# Mutating a nanobody against a phage tail assembly protein

The target is a phage tail assembly protein from Acidaminococcus: MAKKELDTVQNSAAEVEENVVVLHKPLADGTDKLVLDFERINGRTLISCEKQARKLDPAITVLALSQVYQALVAGAATNLKYDEVLNLSGKDFTALCLKAQGFLLQ

The starting binder is a nanobody (VHH) of 116 residues: QVQLVESGGGLVQPGGRLRLSCAASGFTLDRGEMQWYRQSPGTERELVAAILLSFDFTDYGDSVKGRFTISRDNAKTTVYLEMNSLKPEDTATYYCSAWEQGKEYWGRGTQVTVSS

The two are predicted to dock like this:
Amino acid sequence: MAKKELDTVQNSAAEVEENVVVLHKPLADGTDKLVLDFERINGRTLISCEKQARKLDPAITVLALSQVYQALVAGAATNLKYDEVLNLSGKDFTALCLKAQGFLLQ
Amino acid sequence: QVQLVESGGGLVQPGGRLRLSCAASGFTLDRGEMQWYRQSPGTERELVAAILLSFDFTDYGDSVKGRFTISRDNAKTTVYLEMNSLKPEDTATYYCSAWEQGKEYWGRGTQVTVSS
């Protein structure tokens, strides 16, 4: 497991794609990367994610920098359920949120 | 090709109930968002309900909160709208919609008429 995770990290530099997160810890079904399909996201979905983010964290000030909002947008772009996103390793969760941030700020 | 087909509409008395179905083909109910809208003649379409598929988060228009419930069945690739305590003002054509591959898809609609 540790060797596979290190190989995955090293290979991600050579295989980096704008909308892919290579997981340090594979999912239970063996999935070792997530594709964020932003082509399935429109303005209505972003507003729906905002409504949910503000229910989860009413103190949000800058929406696109909120990790809660970023996680919701990333979840909408992947096929992960809520608990699956929250149960990612901290490094994988942060990487997923950064991809959503890049989408939101472009 | 993505297609959305609504069914389950009809004539019902005030206080009645109906369940609408939106059968989807050409994509899966695993991410993104699906919505129900309605429109009466001479009005703009209004959002009735939405479900954020990855998180199962739901939201509703104010006029239907507590009476309508959106849900989904991934195995049947179908989204539902359970409508309870129906009122004459719920009379409208009901549409489901989805966004896929940069494009918005709409069903043809199903008529709901609430009348004595």

The site is mostly helical, with some loop residues. In the starting model, the binder's CDR1 and CDR3 loops meet around target R40, which forms salt bridges with binder D30 and E100. CDR2 lays F55 and F57 against target L72 and Y82, while binder D59 pairs with target K51. Hydrogen bonds to the target's backbone accompany these contacts.

All structures and outcomes here are computed, not measured. Residues are numbered sequentially along each chain, without an antibody numbering scheme. Each round mutates the best binder so far, called the incumbent, and is judged against it.

## Round 1: F57L

The CDR2 mutation F57L is predicted to diminish binding sharply. The incumbent's phenylalanine rests against target Q52, L72 and Y82, whereas the leucine variant has no reliable modelled pose. Leucine is still hydrophobic, but it is smaller and lacks a flat ring, so it may cover this patch poorly. The starting design remains the incumbent.

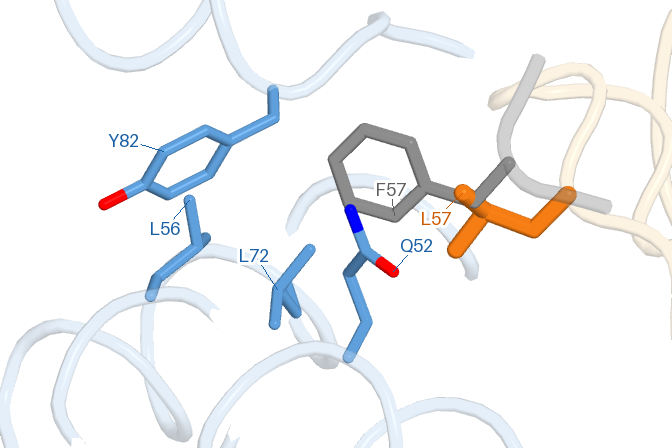
F57L beside target Q52, L56, L72 and Y82, with the old side chain in gray, the new one in orange and target residues in blue. The close-ups each come from a single predicted structure, whose polar contacts are dashed; some don't hold up in repeat predictions, and the text doesn't count them.

## Round 2: D30E

D30E, in CDR1, is predicted to diminish binding greatly. The aspartate forms a salt bridge with target R40 and touches target N79. Glutamate keeps the charge but holds it one carbon farther out, which may spoil the geometry. The variant cannot be placed with confidence, so its contacts are unknown, and D30 stays.

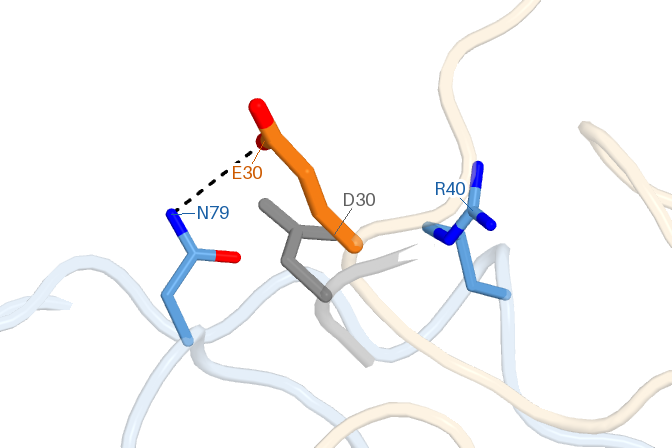
D30E with target R40 and N79.

## Round 3: F57W

At CDR2 position 57, F57W is predicted to boost binding. Tryptophan meets the same target residues as phenylalanine: Q52, L72 and Y82. Elsewhere, binder R31 gains hydrogen bonds to the backbone of target V35 and A77. Binder L47 takes up packing against target R44 as binder Y37 gives it up, and binder L52 leaves target C49.

Taken with the leucine result, this suggests that the patch rewards a broad aromatic surface, although the other shifts may contribute. The W57 design becomes the incumbent.

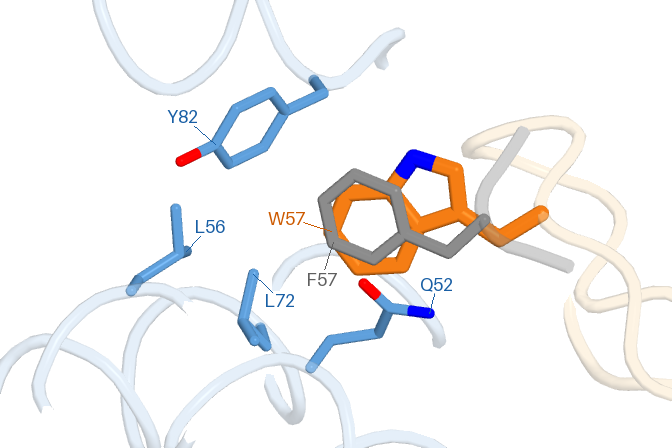
F57W beside target Q52, L56, L72 and Y82.

## Round 4: L53F

L53F, also in CDR2, is predicted to diminish binding. Both leucine and phenylalanine only graze target R40, so the ring adds little. Meanwhile, binder F55 loses contact with target V85, and binder W57 with target Y82. The extra bulk may nudge the loop and unseat its aromatic neighbours. The incumbent keeps L53.

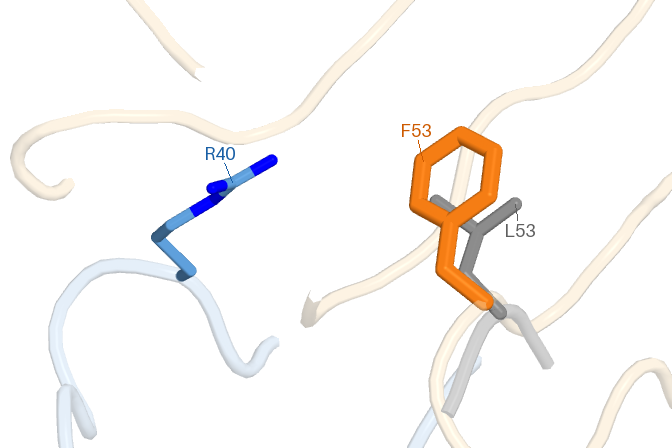
L53F with target R40.

## Round 5: S54T

The CDR2 mutation S54T is predicted to diminish binding severely. Serine makes a hydrogen bond to the backbone of target G75, and the threonine variant yields no trustworthy pose. Because threonine also carries a hydroxyl, its added methyl group is the likely problem, perhaps crowding a close approach to the target's main chain. S54 is retained.

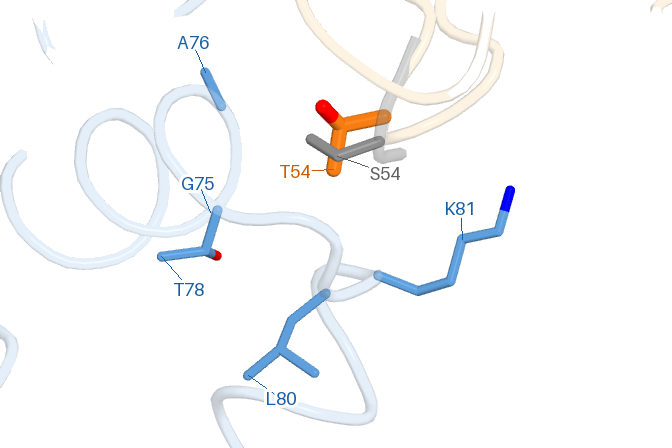
S54T among target G75, A76, T78, L80 and K81.

## Round 6: E33L

In CDR1, E33L is predicted to diminish binding by a wide margin. Glutamate lies against target R44 and hydrogen-bonds to target S48 and the backbone of target T45. The variant's placement is uncertain, but a leucine side chain cannot make such bonds and would probably leave these polar groups unsatisfied. The mutation is dropped.

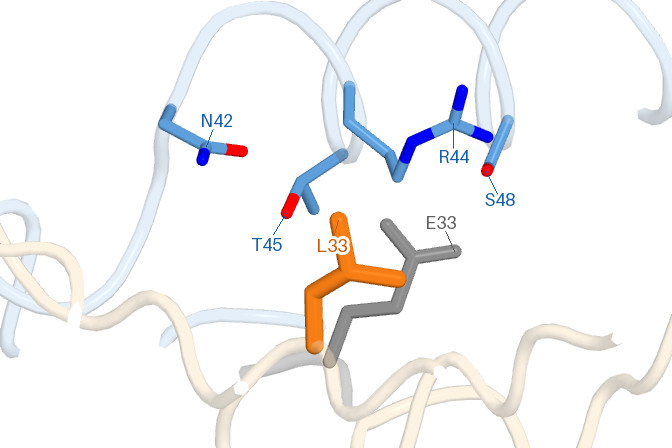
E33L laid onto the incumbent's pose, with target N42, R44, T45 and S48.

## Round 7: G102I

G102I, in CDR3, is predicted to diminish binding steeply. Glycine uses its backbone to hydrogen-bond with target E39, including a pairing of the two main chains. No dependable pose emerges with isoleucine, whose branch next to the backbone may hinder that pairing. The incumbent is unchanged.

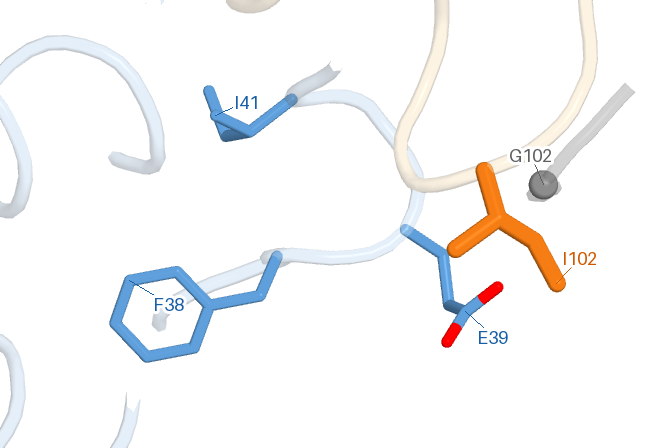
G102I laid onto the incumbent's pose, with target F38, E39 and I41.

## Round 8: T28D

The CDR1 mutation T28D is predicted to diminish binding greatly. T28 hydrogen-bonds to target R40 through its backbone, and the variant has no credible pose for comparison. An acid beside an arginine looks attractive, but binder D30 and E100 already pair with that arginine, so more negative charge may be unwelcome. T28 stays.

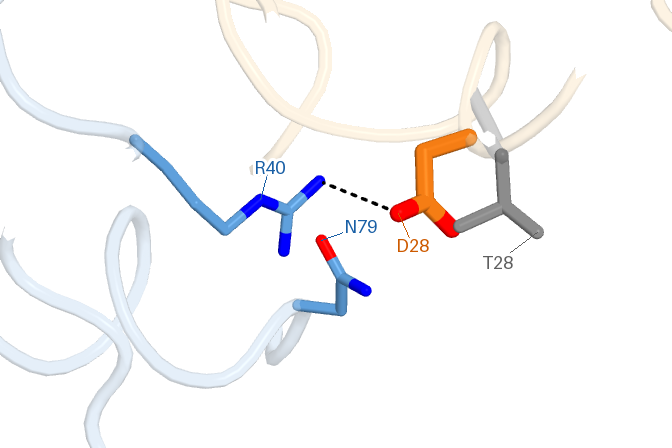
T28D with target R40 and N79.

## Round 9: F27Y

F27Y adds a hydroxyl to a CDR1 ring and is predicted to boost binding. Either ring rests against target R40, and the differences lie nearby. Binder T28 gains a further hydrogen bond to R40, and binder R31 no longer holds its positive charge close to that arginine, although binder E100 stops packing against it.

The benefit may therefore come from a better arrangement of polar groups around target R40. Y27 joins W57 in the new incumbent.

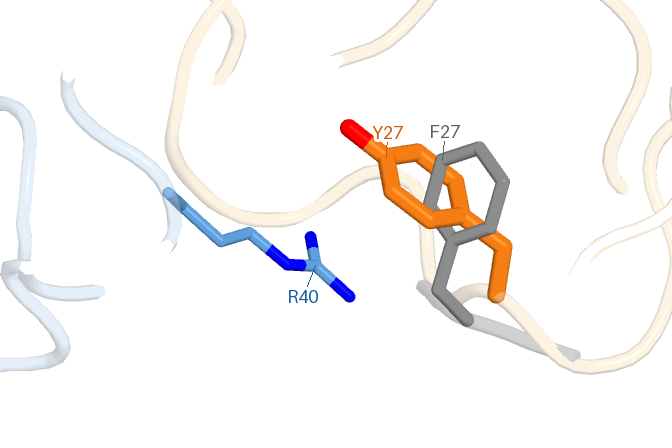
F27Y with target R40.

## Round 10: S54Q

Back in CDR2, S54Q is predicted to diminish binding sharply. The incumbent's serine bonds to the backbone of target G75 and touches target N79, while the variant cannot be positioned reliably. Glutamine can form hydrogen bonds but is much longer. As with threonine, polarity appears unable to make up for added size, and S54 remains.

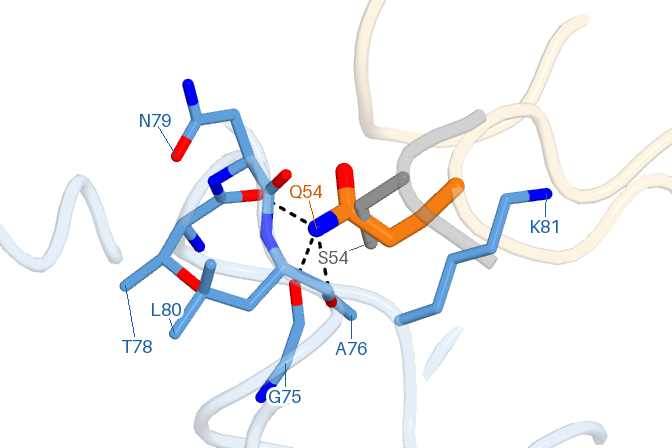
S54Q among target G75, A76, T78, N79, L80 and K81.

## Round 11: W99F

The CDR3 mutation W99F is predicted to boost binding. Tryptophan donates a hydrogen bond to the backbone of target E39 and lies against target R40 and N42. Phenylalanine gives up that bond but packs along target E39, R40, I41 and N42, and binder E100 settles back against R40.

The smaller ring seems to fit this stretch well enough to outweigh a lost hydrogen bond. The incumbent now carries Y27, W57 and F99.

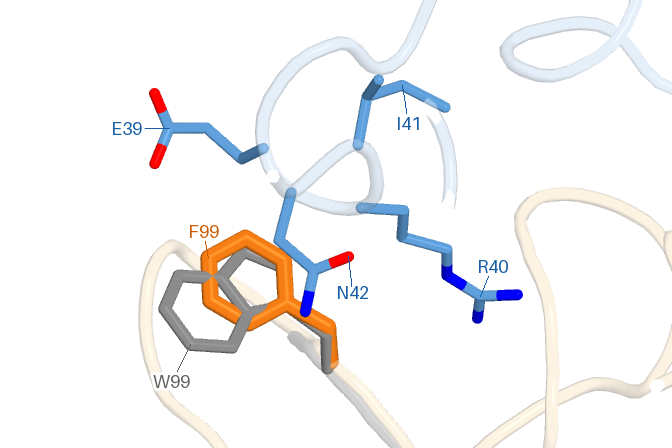
W99F along target E39, R40, I41 and N42.

## Round 12: D30E

Applied to the updated incumbent, D30E is predicted to diminish binding. This time the CDR1 contacts can be compared: glutamate still touches target N79 but loses the salt bridge to target R40. Binder R31 trades its bonds to the backbone of target V35 and A77 for packing and a salt bridge with target D37, and its charge comes close to that of target R40.

Both D30E rounds suggest that the acid's length matters as well as its charge. D30 is kept.

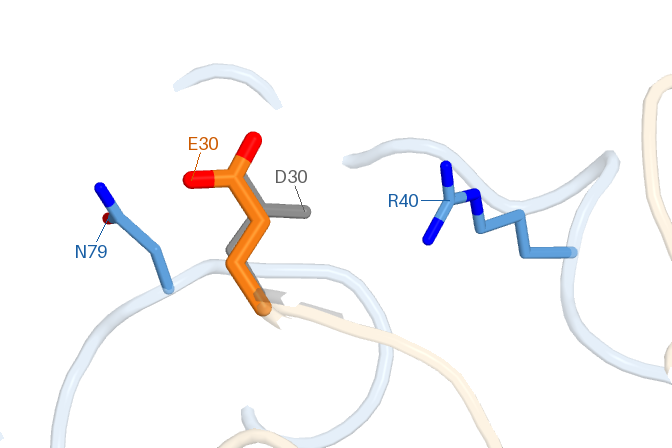
D30E beside target R40 and N79.

## Round 13: G102H

G102H, in CDR3, is predicted to diminish binding. Histidine makes a hydrogen bond to target E39, but the bonds that glycine makes through its backbone disappear, as does the packing of binder E100 against target R40. A side-chain bond appears to be a poor substitute for the main-chain pairing. The incumbent stands.

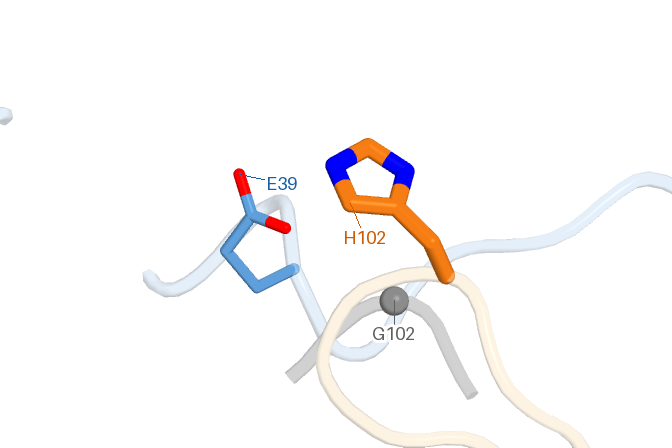
G102H with target E39.

## Round 14: S54I

The CDR2 mutation S54I is predicted to diminish binding severely. Serine bonds to the backbone of target G75 and sits against target N79; isoleucine removes the hydroxyl, adds branched bulk and gives no convincing pose. Threonine, glutamine and isoleucine differ in polarity but are all larger than serine, which points to limited room. S54 stays.

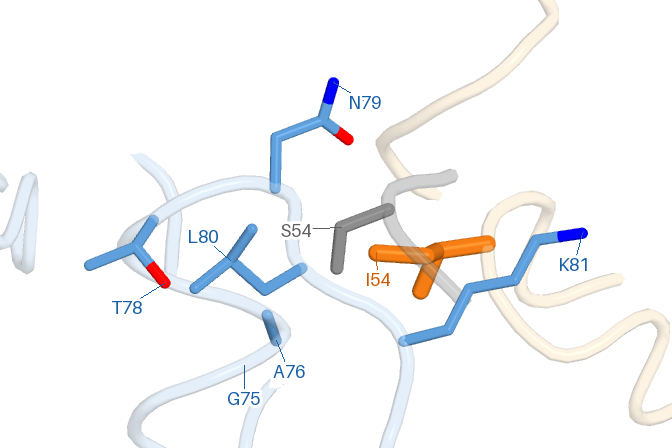
S54I among target G75, A76, T78, N79, L80 and K81.

## Round 15: G102R

With G102R in CDR3, predicted binding is essentially unchanged. Arginine preserves the main-chain pairing with target E39 and adds packing and a salt bridge there, while glycine's other backbone bond to E39 is lost.

This position can evidently hold a large side chain. The contrast with histidine suggests that keeping the main chains paired is what matters, and the new salt bridge comes with no clear net gain. The incumbent keeps G102.

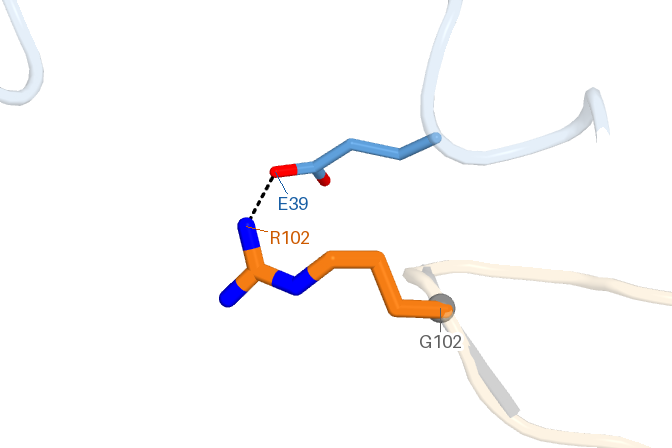
G102R with target E39.

## Round 16: D59G

D59G, in CDR2, is predicted to diminish binding greatly. Aspartate forms a salt bridge with target K51, which glycine cannot do, and the variant's pose is unresolved. Losing the charge pair is a plausible cause, although glycine may also loosen the local backbone. D59 is retained.

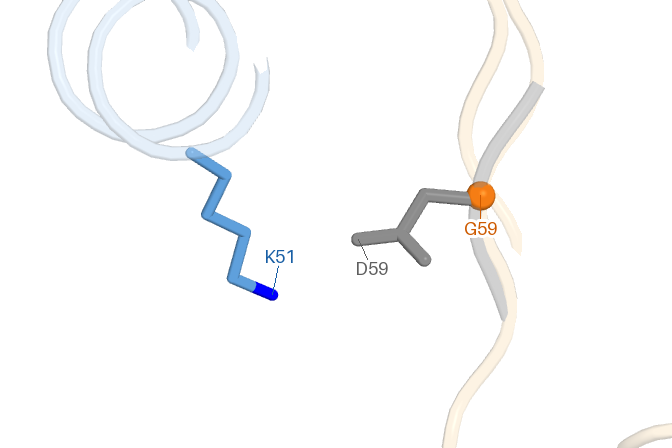
D59G laid onto the incumbent's pose, with target K51.

## Round 17: E33L

On the current incumbent, the CDR1 mutation E33L is again predicted to diminish binding sharply. Glutamate here hydrogen-bonds to target T45 and S48 and rests against T45, while leucine produces no reliable pose. The same result in two backgrounds strengthens the inference that this spot needs a polar partner. E33 stays.

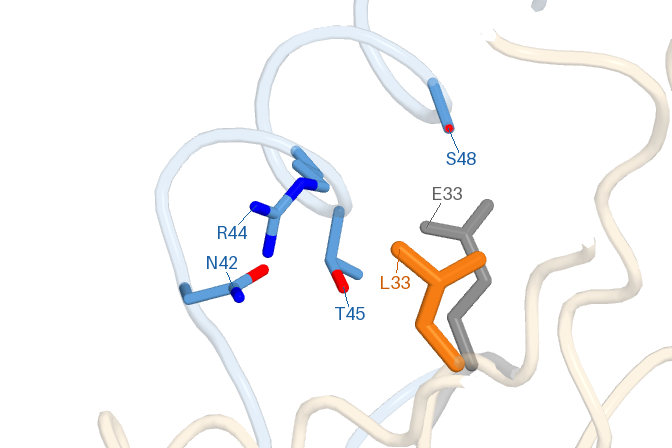
E33L overlaid on the incumbent's pose, beside target N42, R44, T45 and S48.

## Round 18: T28D

T28D, now next to Y27 in CDR1, is predicted to diminish binding. Aspartate keeps the backbone hydrogen bond to target R40 but loses threonine's additional bond, and binder D30 loses its salt bridge to that arginine. Binder R31 leaves the backbone of target V35 and A77 to pack and form a salt bridge with target D37, bringing its charge near target R40.

The pattern resembles round 12, suggesting that these CDR1 contacts depend on one another. The mutation is not carried forward.

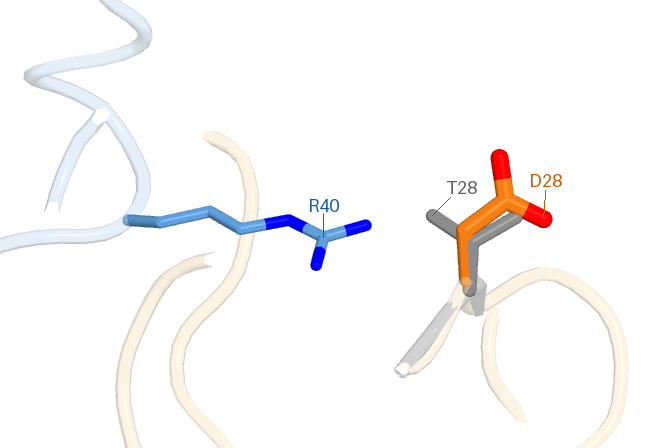
T28D with target R40.

## The final design: F27Y, F57W and W99F

The best design combines F27Y, F57W and W99F, which together are predicted to boost binding greatly over the start. Its interface is modelled with confidence.

Its sequence is: QVQLVESGGGLVQPGGRLRLSCAASGYTLDRGEMQWYRQSPGTERELVAAILLSFDWTDYGDSVKGRFTISRDNAKTTVYLEMNSLKPEDTATYYCSAFEQGKEYWGRGTQVTVSS

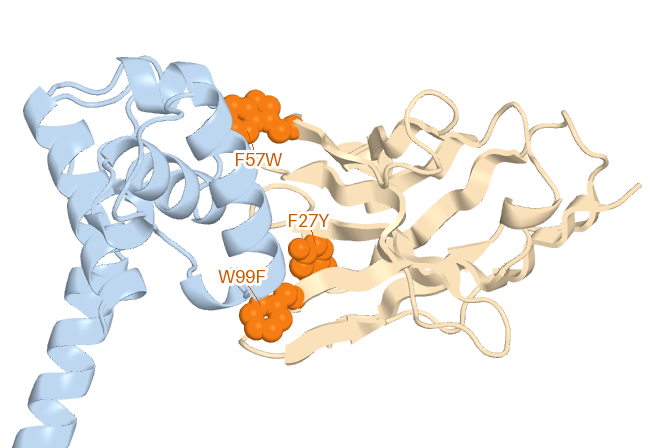
The whole final complex, with the target in pale blue, the binder in pale orange and the side chains changed by F27Y, F57W and W99F as orange spheres.

## What this target wants from a binder

The predictions favor a precise polar network around target R40, with tyrosine at binder position 27, threonine at 28 and the short acid aspartate at 30. Binder R31 and E100 take part in the modelled network, though neither is tested by mutation. Lengthening the acid at 30 or adding one at 28 is disfavored.

Aromatic side chains should be sized to their patch. The predictions prefer tryptophan at binder position 57, against target Q52, L72 and Y82, where leucine fares poorly. At binder position 99 they prefer the smaller phenylalanine, along target E39 to N42. Phenylalanine at binder position 53, on the fringe of the interface, is best avoided.

The predictions also favor keeping a small serine at binder position 54 against the target's backbone, a hydrogen-bonding glutamate at 33 for target T45 and S48, and aspartate at 59 for target K51. Enlarging the serine or removing either acid carries a large predicted cost. At binder position 102, glycine and arginine both preserve the main-chain pairing with target E39 and are favored over histidine or isoleucine.